# Reading a nanobody interface, one side chain at a time

The starting design is a 120-residue nanobody that sits against a helix and a neighbouring strand of its target, UPF0125 protein E6H57_08015 from Pseudomonadota. All structures and binding changes here are computed, not measured in a lab.

Target: MATIRVEVVYARPEGADAVTVRLASDATVADALVASGILQRHPEALGSKVGIFGKLVAHDVRIADGDRVEIYRPLAIDPKEARRARAKQSKAARARRKRVR

Starting design: QVQLQESGGGLVQPGGSLRLSCAASGSISNFLSMGWYRQTPGNQRELVATILSSGGTIYADSLKGRFTISRENAENTVYLQMNSLKPEDTAIYYCKYLRRVGENLYALYWGQGTQVTVSS

The two are predicted to dock like this:
Amino acid sequence: MATIRVEVVYARPEGADAVTVRLASDATVADALVASGILQRHPEALGSKVGIFGKLVAHDVRIADGDRVEIYRPLAIDPKEARRARAKQSKAARARRKRVR
Amino acid sequence: QVQLQESGGGLVQPGGSLRLSCAASGSISNFLSMGWYRQTPGNQRELVATILSSGGTIYADSLKGRFTISRENAENTVYLQMNSLKPEDTAIYYCKYLRRVGENLYALYWGQGTQVTVSS
């Protein structure tokens, strides 16, 4: 059985969630998204735009070995505002991590 | 290794309802998701709904809450309740099953498809 190896990445204000999965060679972007477990952990990512190496792709597109599937956050604001939101998230995320010791 | 038995398709009038079912058998351990796709003549197969092993669901936005996916764990069966059916819902509906077969290794399986026709 031929398999392909694909990385799925979802960037959040708290950090990136990235998983490498192996799938059948006829797998689609949607299959990679489901197999990664990211949509279970982050249901808001359903219907988000998805890219492979910076190019937007439909969810039913076949994927190839070595592809990196990037889930874009569903933002409707310009990039400057998204960048500021990420900076605030970075401070909040660090407060949640262990700071004892 | 996984066999999918689909049922429930058929002819229905606009505004009507149908319930599709898909029963999985064979090597069904390590279930990740089951879902429905549909295909109209001359068009690509499109996602309708998927249910995850966690119970989470994913729907195509175009369905506007008219369809509901659910799962019966004891029988490894998923259902698609289709309400307020419209002529544009006419399609072949395919069940898809996704399972883990190794560490980060996954297999997907398709059903044979069942015809849904919405016509007066």
């Amino acid at each position: 059985m031929a398999t392909i190896r694909v990385e799925v990445v979802y960037a959040r204000p708290e950090g990136a969630d990235a998983v490498t999965v192996r799938l059948a060679s006829d797998a689609t972007v949607a299959d990679a998204l489901v197999a990664s477990g990211i949509l279970q952990r982050h249901p808001e990512a359903l219907g988000s735009k998805v890219g492979i190496f910076g190019k937007l792709v439909a969810h039913d597109v076949r994927i190839a070995d070595g592809d990196r599937v990037e889930i874009y956050r569903p933002l409707a604001i310009d990039p400057k505002e998204a960048r500021r939101a990420r900076a605030k998230q970075s401070k909040a995320a660090r407060a949640r991590r262990k700071r004892v010791r | 290794q996984v066999q999918l038995q689909e049922s429930g398709g058929g002819l229905v009038q606009p505004g009507g309802s149908l319930r599709l079912s898909c029963a999985a058998s064979g090597s069904i351990s390590n279930f990740l998701s089951m879902g429905w796709y549909r295909q109209t003549p001359g068009n690509q197969r499109e996602l309708v709904a998927t249910i995850l092993s966690s119970g989470g669901t994913i729907y195509a936005d175009s369905l506007k809450g008219r369809f509901t996916i659910s799962r019966e764990n004891a029988e490894n069966t998923v259902y698609l309740q289709m309400n307020s059916l419209k002529p544009e819902d006419t399609a072949i509906y395919y069940c898809k099953y996704l399972r883990r077969v190794g560490e980060n290794l996954y297999a997907l399986y398709w059903g044979q498809g069942t015809q849904v026709t919405v016509s007066s």

Numbering runs sequentially along each chain, with no antibody scheme. The binder's Ser33, Leu52 and Leu98 gather around target Val34, and its Lys96 forms a salt bridge with target Asp31. In CDR3, Asn104 and Tyr106 pair backbone to backbone with target Arg22. Each mutant is made from, and compared with, the best design so far, called the reference.

## Leu52→Met

Binder Leu52, in CDR2, rests against target Val34 and Leu39. Is methionine here positive, negative or null for affinity?

Prediction: Strongly positive, and this mutant becomes the reference. Met52 touches the same pair, while binder Tyr37 now reaches target Thr28, Leu108 reaches target Ala24, and Trp110 hydrogen-bonds to target Asp26. The flexible, unbranched side chain may let the whole nanobody settle more closely.

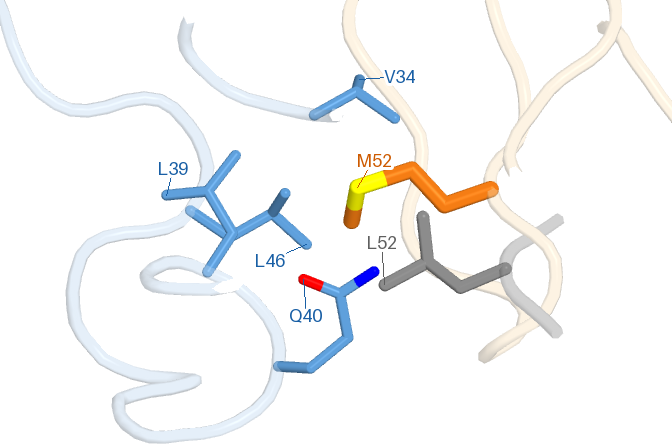
Leu52→Met beside target Val34, Leu39, Gln40 and Leu46, with the old side chain gray, the new one orange and target residues blue. These views use one predicted model apiece and draw its polar contacts as dashes; the discussion ignores those that don't recur across predictions.

## Leu98→Ala

Binder Leu98, in CDR3, leans on target Val34. True or false: the alanine mutant binds less tightly than the reference?

Prediction: True, by a wide margin. The mutant has no reliable placement on the target. A lone methyl group probably leaves a gap in the hydrophobic cluster around Val34.

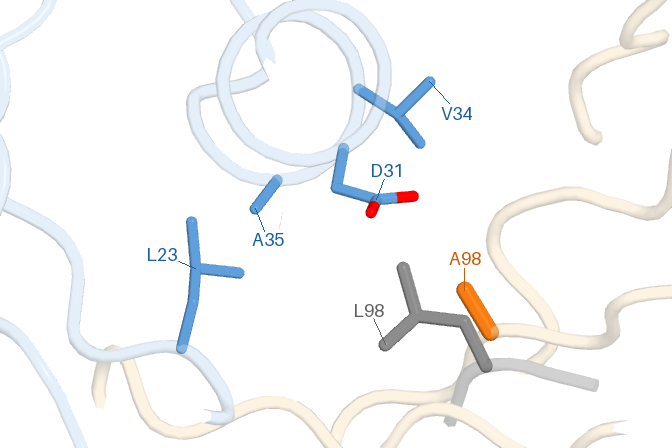
Leu98→Ala with target Leu23, Asp31, Val34 and Ala35.

## Ser33→Ala

Binder Ser33, in CDR1, also touches target Val34. What is the verdict on removing its hydroxyl?

Prediction: Detrimental. Ala33 still touches Val34, so the contacts do not explain the loss. The hydroxyl may help shape the binder's own loop.

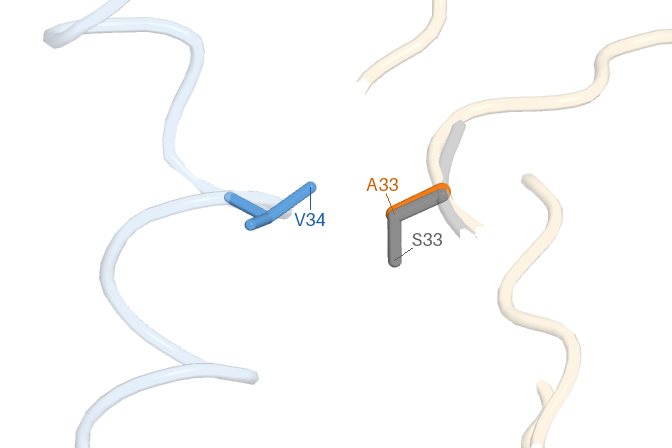
Ser33→Ala next to target Val34.

## Ser33→Leu

If the same serine, beside target Val34, gives way to leucine, does the binder hold on any differently?

Prediction: Yes, it loses much of its hold, and no convincing binding arrangement emerges. Leucine suits valine chemically, but there is probably too little room for it.

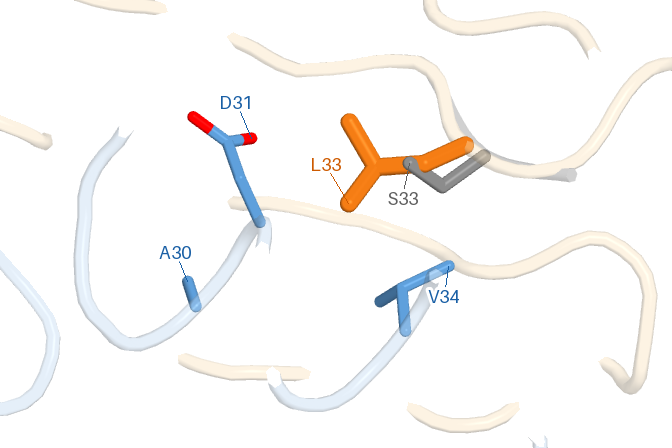
Ser33→Leu with target Ala30, Asp31 and Val34.

## Tyr106→Gln

Binder Tyr106 lies against target Val21, Leu23 and Ala35, and hydrogen-bonds to the backbones of Arg22 and Ala35. Could glutamine boost binding?

Prediction: No, it likely reduces binding. Gln106 keeps the Arg22 pairing and touches Leu23 and Ala35, but loses Val21 and the Ala35 hydrogen bond. A polar amide seems a poor match for this nonpolar patch.

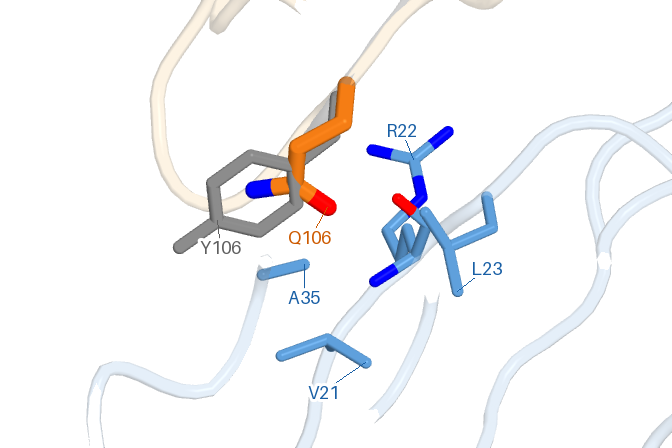
Tyr106→Gln with target Val21, Arg22, Leu23 and Ala35.

## Leu105→Gly

Binder Leu105, in CDR3, lies along target Arg22. Would ordering the glycine mutant give us a better binder?

Prediction: No, a worse one. Gly105 makes no lasting contact, binder Asn104 and Tyr106 both lose their backbone bonds to Arg22, and Leu108 leaves target Asp31. Glycine's flexibility probably loosens the paired strand, so the cost spreads beyond one side chain.

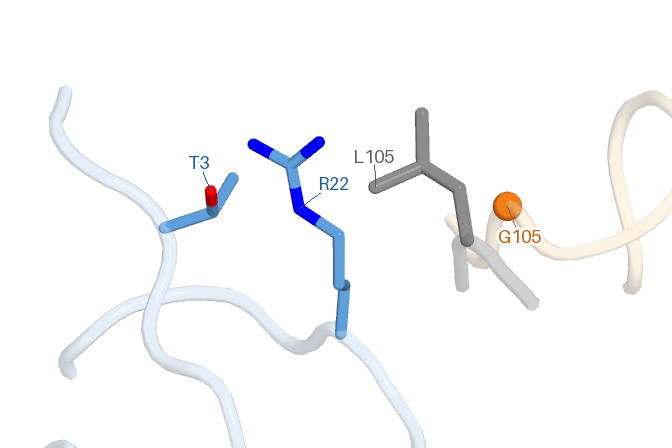
Leu105→Gly near target Thr3 and Arg22.

## Tyr106→Arg

Binder Tyr106 covers target Val21, Leu23 and Ala35. How should we rate arginine here for affinity: positive, negative or null?

Prediction: Strongly negative. Arg106 keeps both hydrogen bonds and gives up only Val21, too little to explain so large a drop. The likelier cost is placing a charge against a hydrophobic surface.

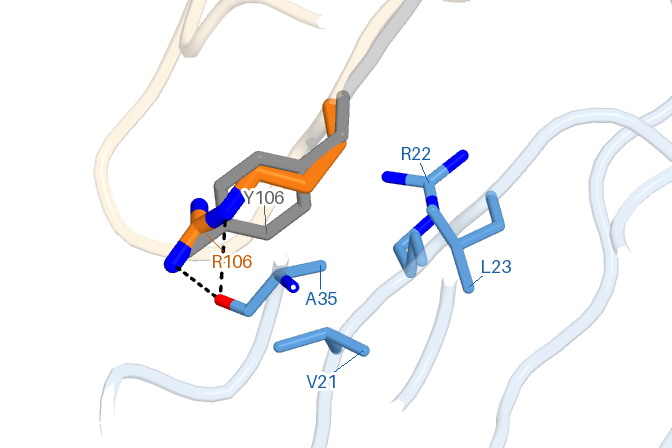
Tyr106→Arg with target Val21, Arg22, Leu23 and Ala35.

## Leu32→Tyr

Binder Leu32, in CDR1, only grazes target Val34 and Ala35. True or false: the tyrosine mutant binds less tightly than the reference?

Prediction: True. Yet Tyr32 presses on both residues, and binder Leu47 gains contact with target His59. These gains do not explain the result; perhaps the rigid ring fits awkwardly against the helix.

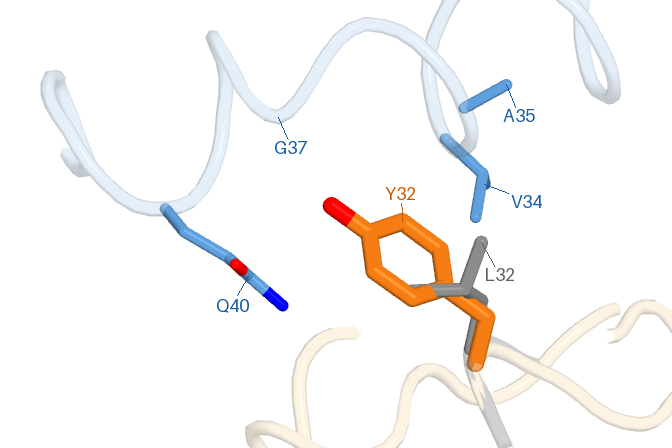
Leu32→Tyr with target Val34, Ala35, Gly37 and Gln40.

## Asn104→Phe

Binder Asn104 holds target Arg22 through a backbone hydrogen bond. What is the verdict on phenylalanine?

Prediction: Detrimental. Phe104 keeps that bond and adds contact with target Val19, so nothing lost at this position accounts for the decline. Asparagine may better suit the bend of CDR3.

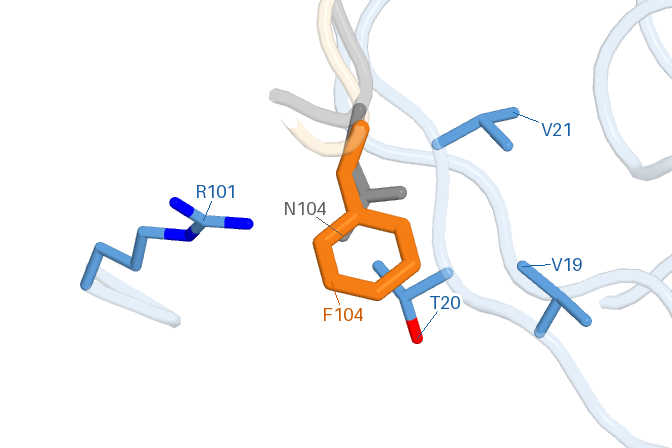
Asn104→Phe with target Val19, Thr20, Val21 and Arg101.

## Ile58→Tyr

In the reference, binder Ile58 of CDR2 rests on target His59. Does swapping in tyrosine change the binder's hold?

Prediction: Yes, it holds far less well, and its position on the target becomes uncertain. A long, rigid ring may not fit where compact isoleucine does.

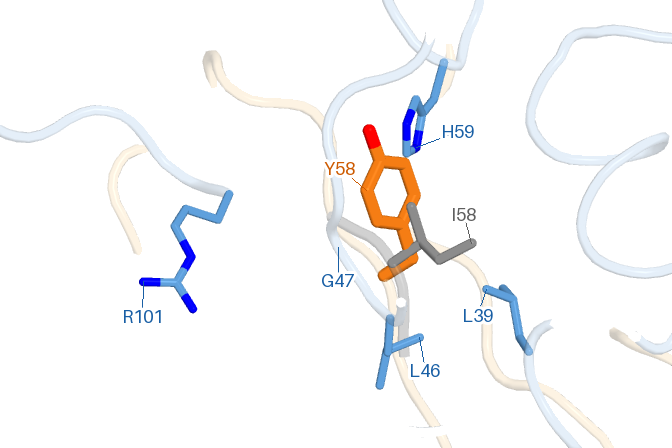
Ile58→Tyr with target Leu39, Leu46, Gly47, His59 and Arg101.

## Leu98→Tyr

Could a larger side chain, tyrosine, boost binding where binder Leu98 meets target Val34?

Prediction: No, it likely cuts binding sharply. As with alanine, no dependable complex forms. Failure in both directions suggests a space closely matched to leucine.

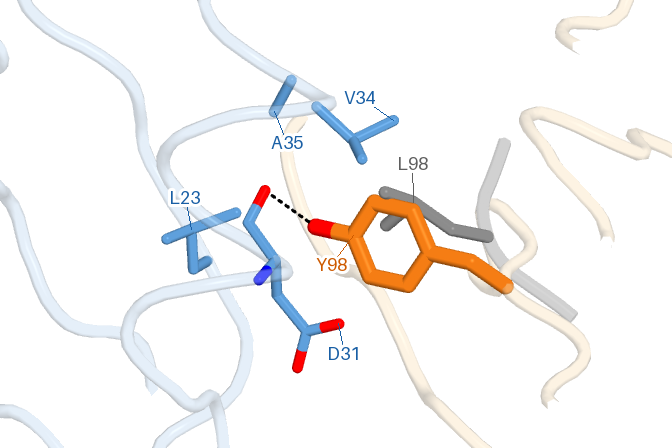
Leu98→Tyr with target Leu23, Asp31, Val34 and Ala35.

## Thr57→Ser

Binder Thr57, in CDR2, just brushes target Leu46. Would the serine mutant be a better binder to order?

Prediction: No, an equivalent one, so the reference stays. Ser57 brushes Leu46 just as lightly, and the missing methyl group apparently does little at this edge.

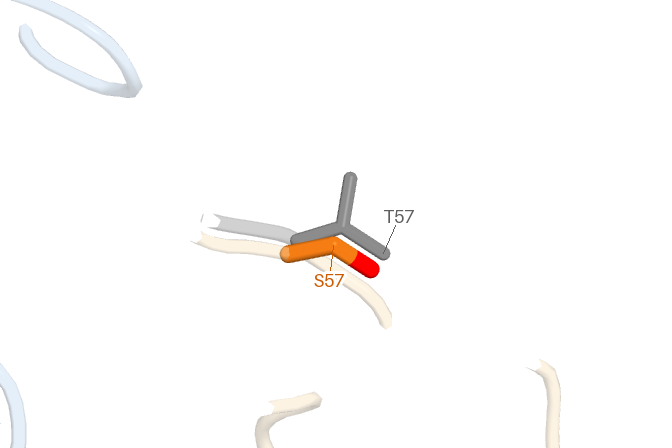
Thr57→Ser, with no target residue near enough to be drawn.

## Leu108→Tyr

Binder Leu108, in CDR3, touches target Ala24, Ala27 and Asp31. Is tyrosine positive, negative or null for affinity?

Prediction: Negative. Tyr108 keeps only Ala24, while binder Tyr37 leaves target Thr28 and Trp110 loses its bond to target Asp26. The large ring may push this loop away without supplying a bond in return.

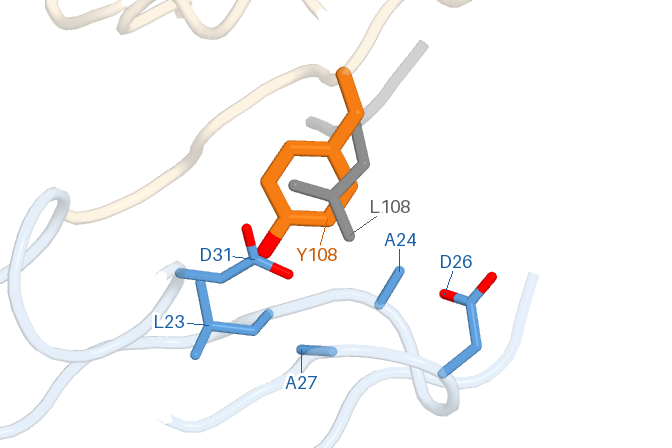
Leu108→Tyr with target Leu23, Ala24, Asp26, Ala27 and Asp31.

## Leu32→Met

Binder Leu32 sits at the fringe of target Val34 and Ala35. True or false: the methionine mutant binds less tightly than the reference?

Prediction: False; it binds more tightly and becomes the reference, carrying Met52 along. Met32 makes firm contact with Val34. A slender, flexible chain can probably follow the helix surface better than branched leucine or rigid tyrosine.

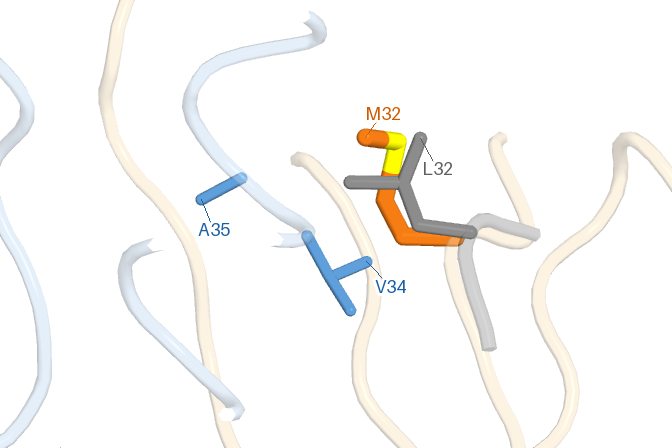
Leu32→Met beside target Val34 and Ala35.

## Leu108→His

In this reference, binder Leu108 touches target Ala24, Asp26, Ala27 and Asp31. What is the verdict on histidine?

Prediction: Beneficial, and the replacement joins both methionines in the reference. His108 lies against Asp26 and Ala27 and hydrogen-bonds to Asp26, while binder Trp110 gives up its own bond to that residue. A compact ring that donates a hydrogen bond plausibly suits this acidic loop better than leucine does.

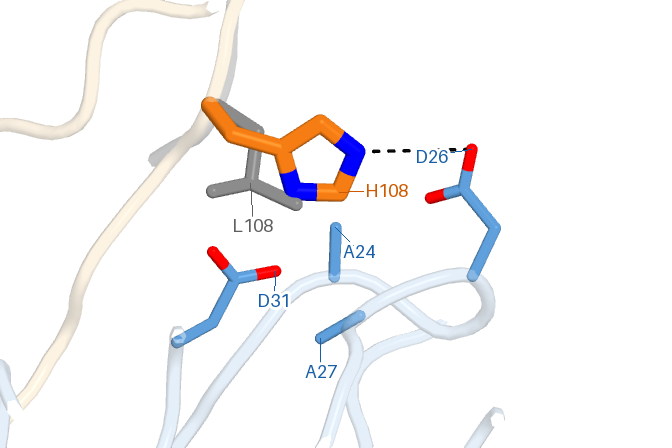
Leu108→His with target Ala24, Asp26, Ala27 and Asp31.

## Tyr106→Val

Binder Tyr106 still spans target Val21, Leu23 and Ala35. With the much smaller valine, does the binder hold on any differently?

Prediction: Not really, and the reference keeps tyrosine. Val106 retains the Arg22 pairing and touches Leu23 and Ala35, but loses Val21 and the Ala35 hydrogen bond. Glutamine loses the same contacts in an earlier reference and fares worse, which suggests that nonpolar character matters more than those contacts.

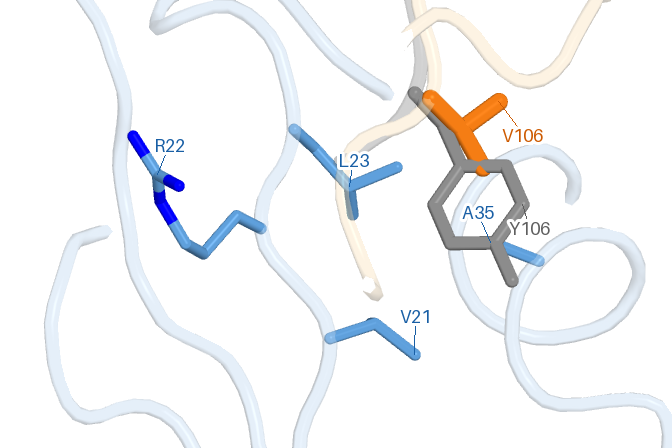
Tyr106→Val with target Val21, Arg22, Leu23 and Ala35.

## The resulting design

The best design carries Leu32→Met, Leu52→Met and Leu108→His. It is predicted to bind far better than the start, with a confidently modelled interface.

Final design: QVQLQESGGGLVQPGGSLRLSCAASGSISNFMSMGWYRQTPGNQRELVATIMSSGGTIYADSLKGRFTISRENAENTVYLQMNSLKPEDTAIYYCKYLRRVGENLYAHYWGQGTQVTVSS

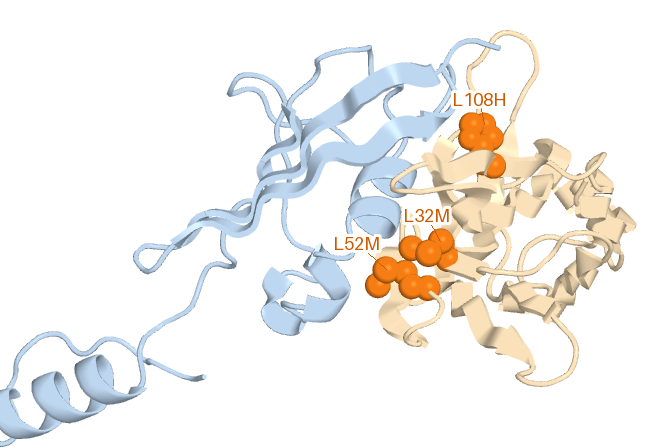
The whole final complex, with the target pale blue, the binder pale orange and the side chains that differ from the start as orange spheres.

## What this target wants

The predictions favor a closely fitted cluster around target Val34: flexible methionines at binder positions 32 and 52, a small serine at 33 and leucine at 98. Beside it, binder Lys96 keeps its salt bridge to target Asp31 throughout the move from starting to final design, although that position is untested.

They also favor keeping the CDR3 backbone paired with target Arg22, with Asn104, Leu105 and a largely nonpolar residue at 106, either tyrosine or valine, against target Leu23 and Ala35. At binder position 108, histidine suits target Asp26. Ile58 is worth keeping, while position 57 accepts threonine or serine.

The choices to avoid, by these predictions, are alanine at 33 or 98, leucine at 33, glycine at 105, glutamine or arginine at 106, and large aromatic rings at 32, 58, 98, 104 or 108, even where they add contact.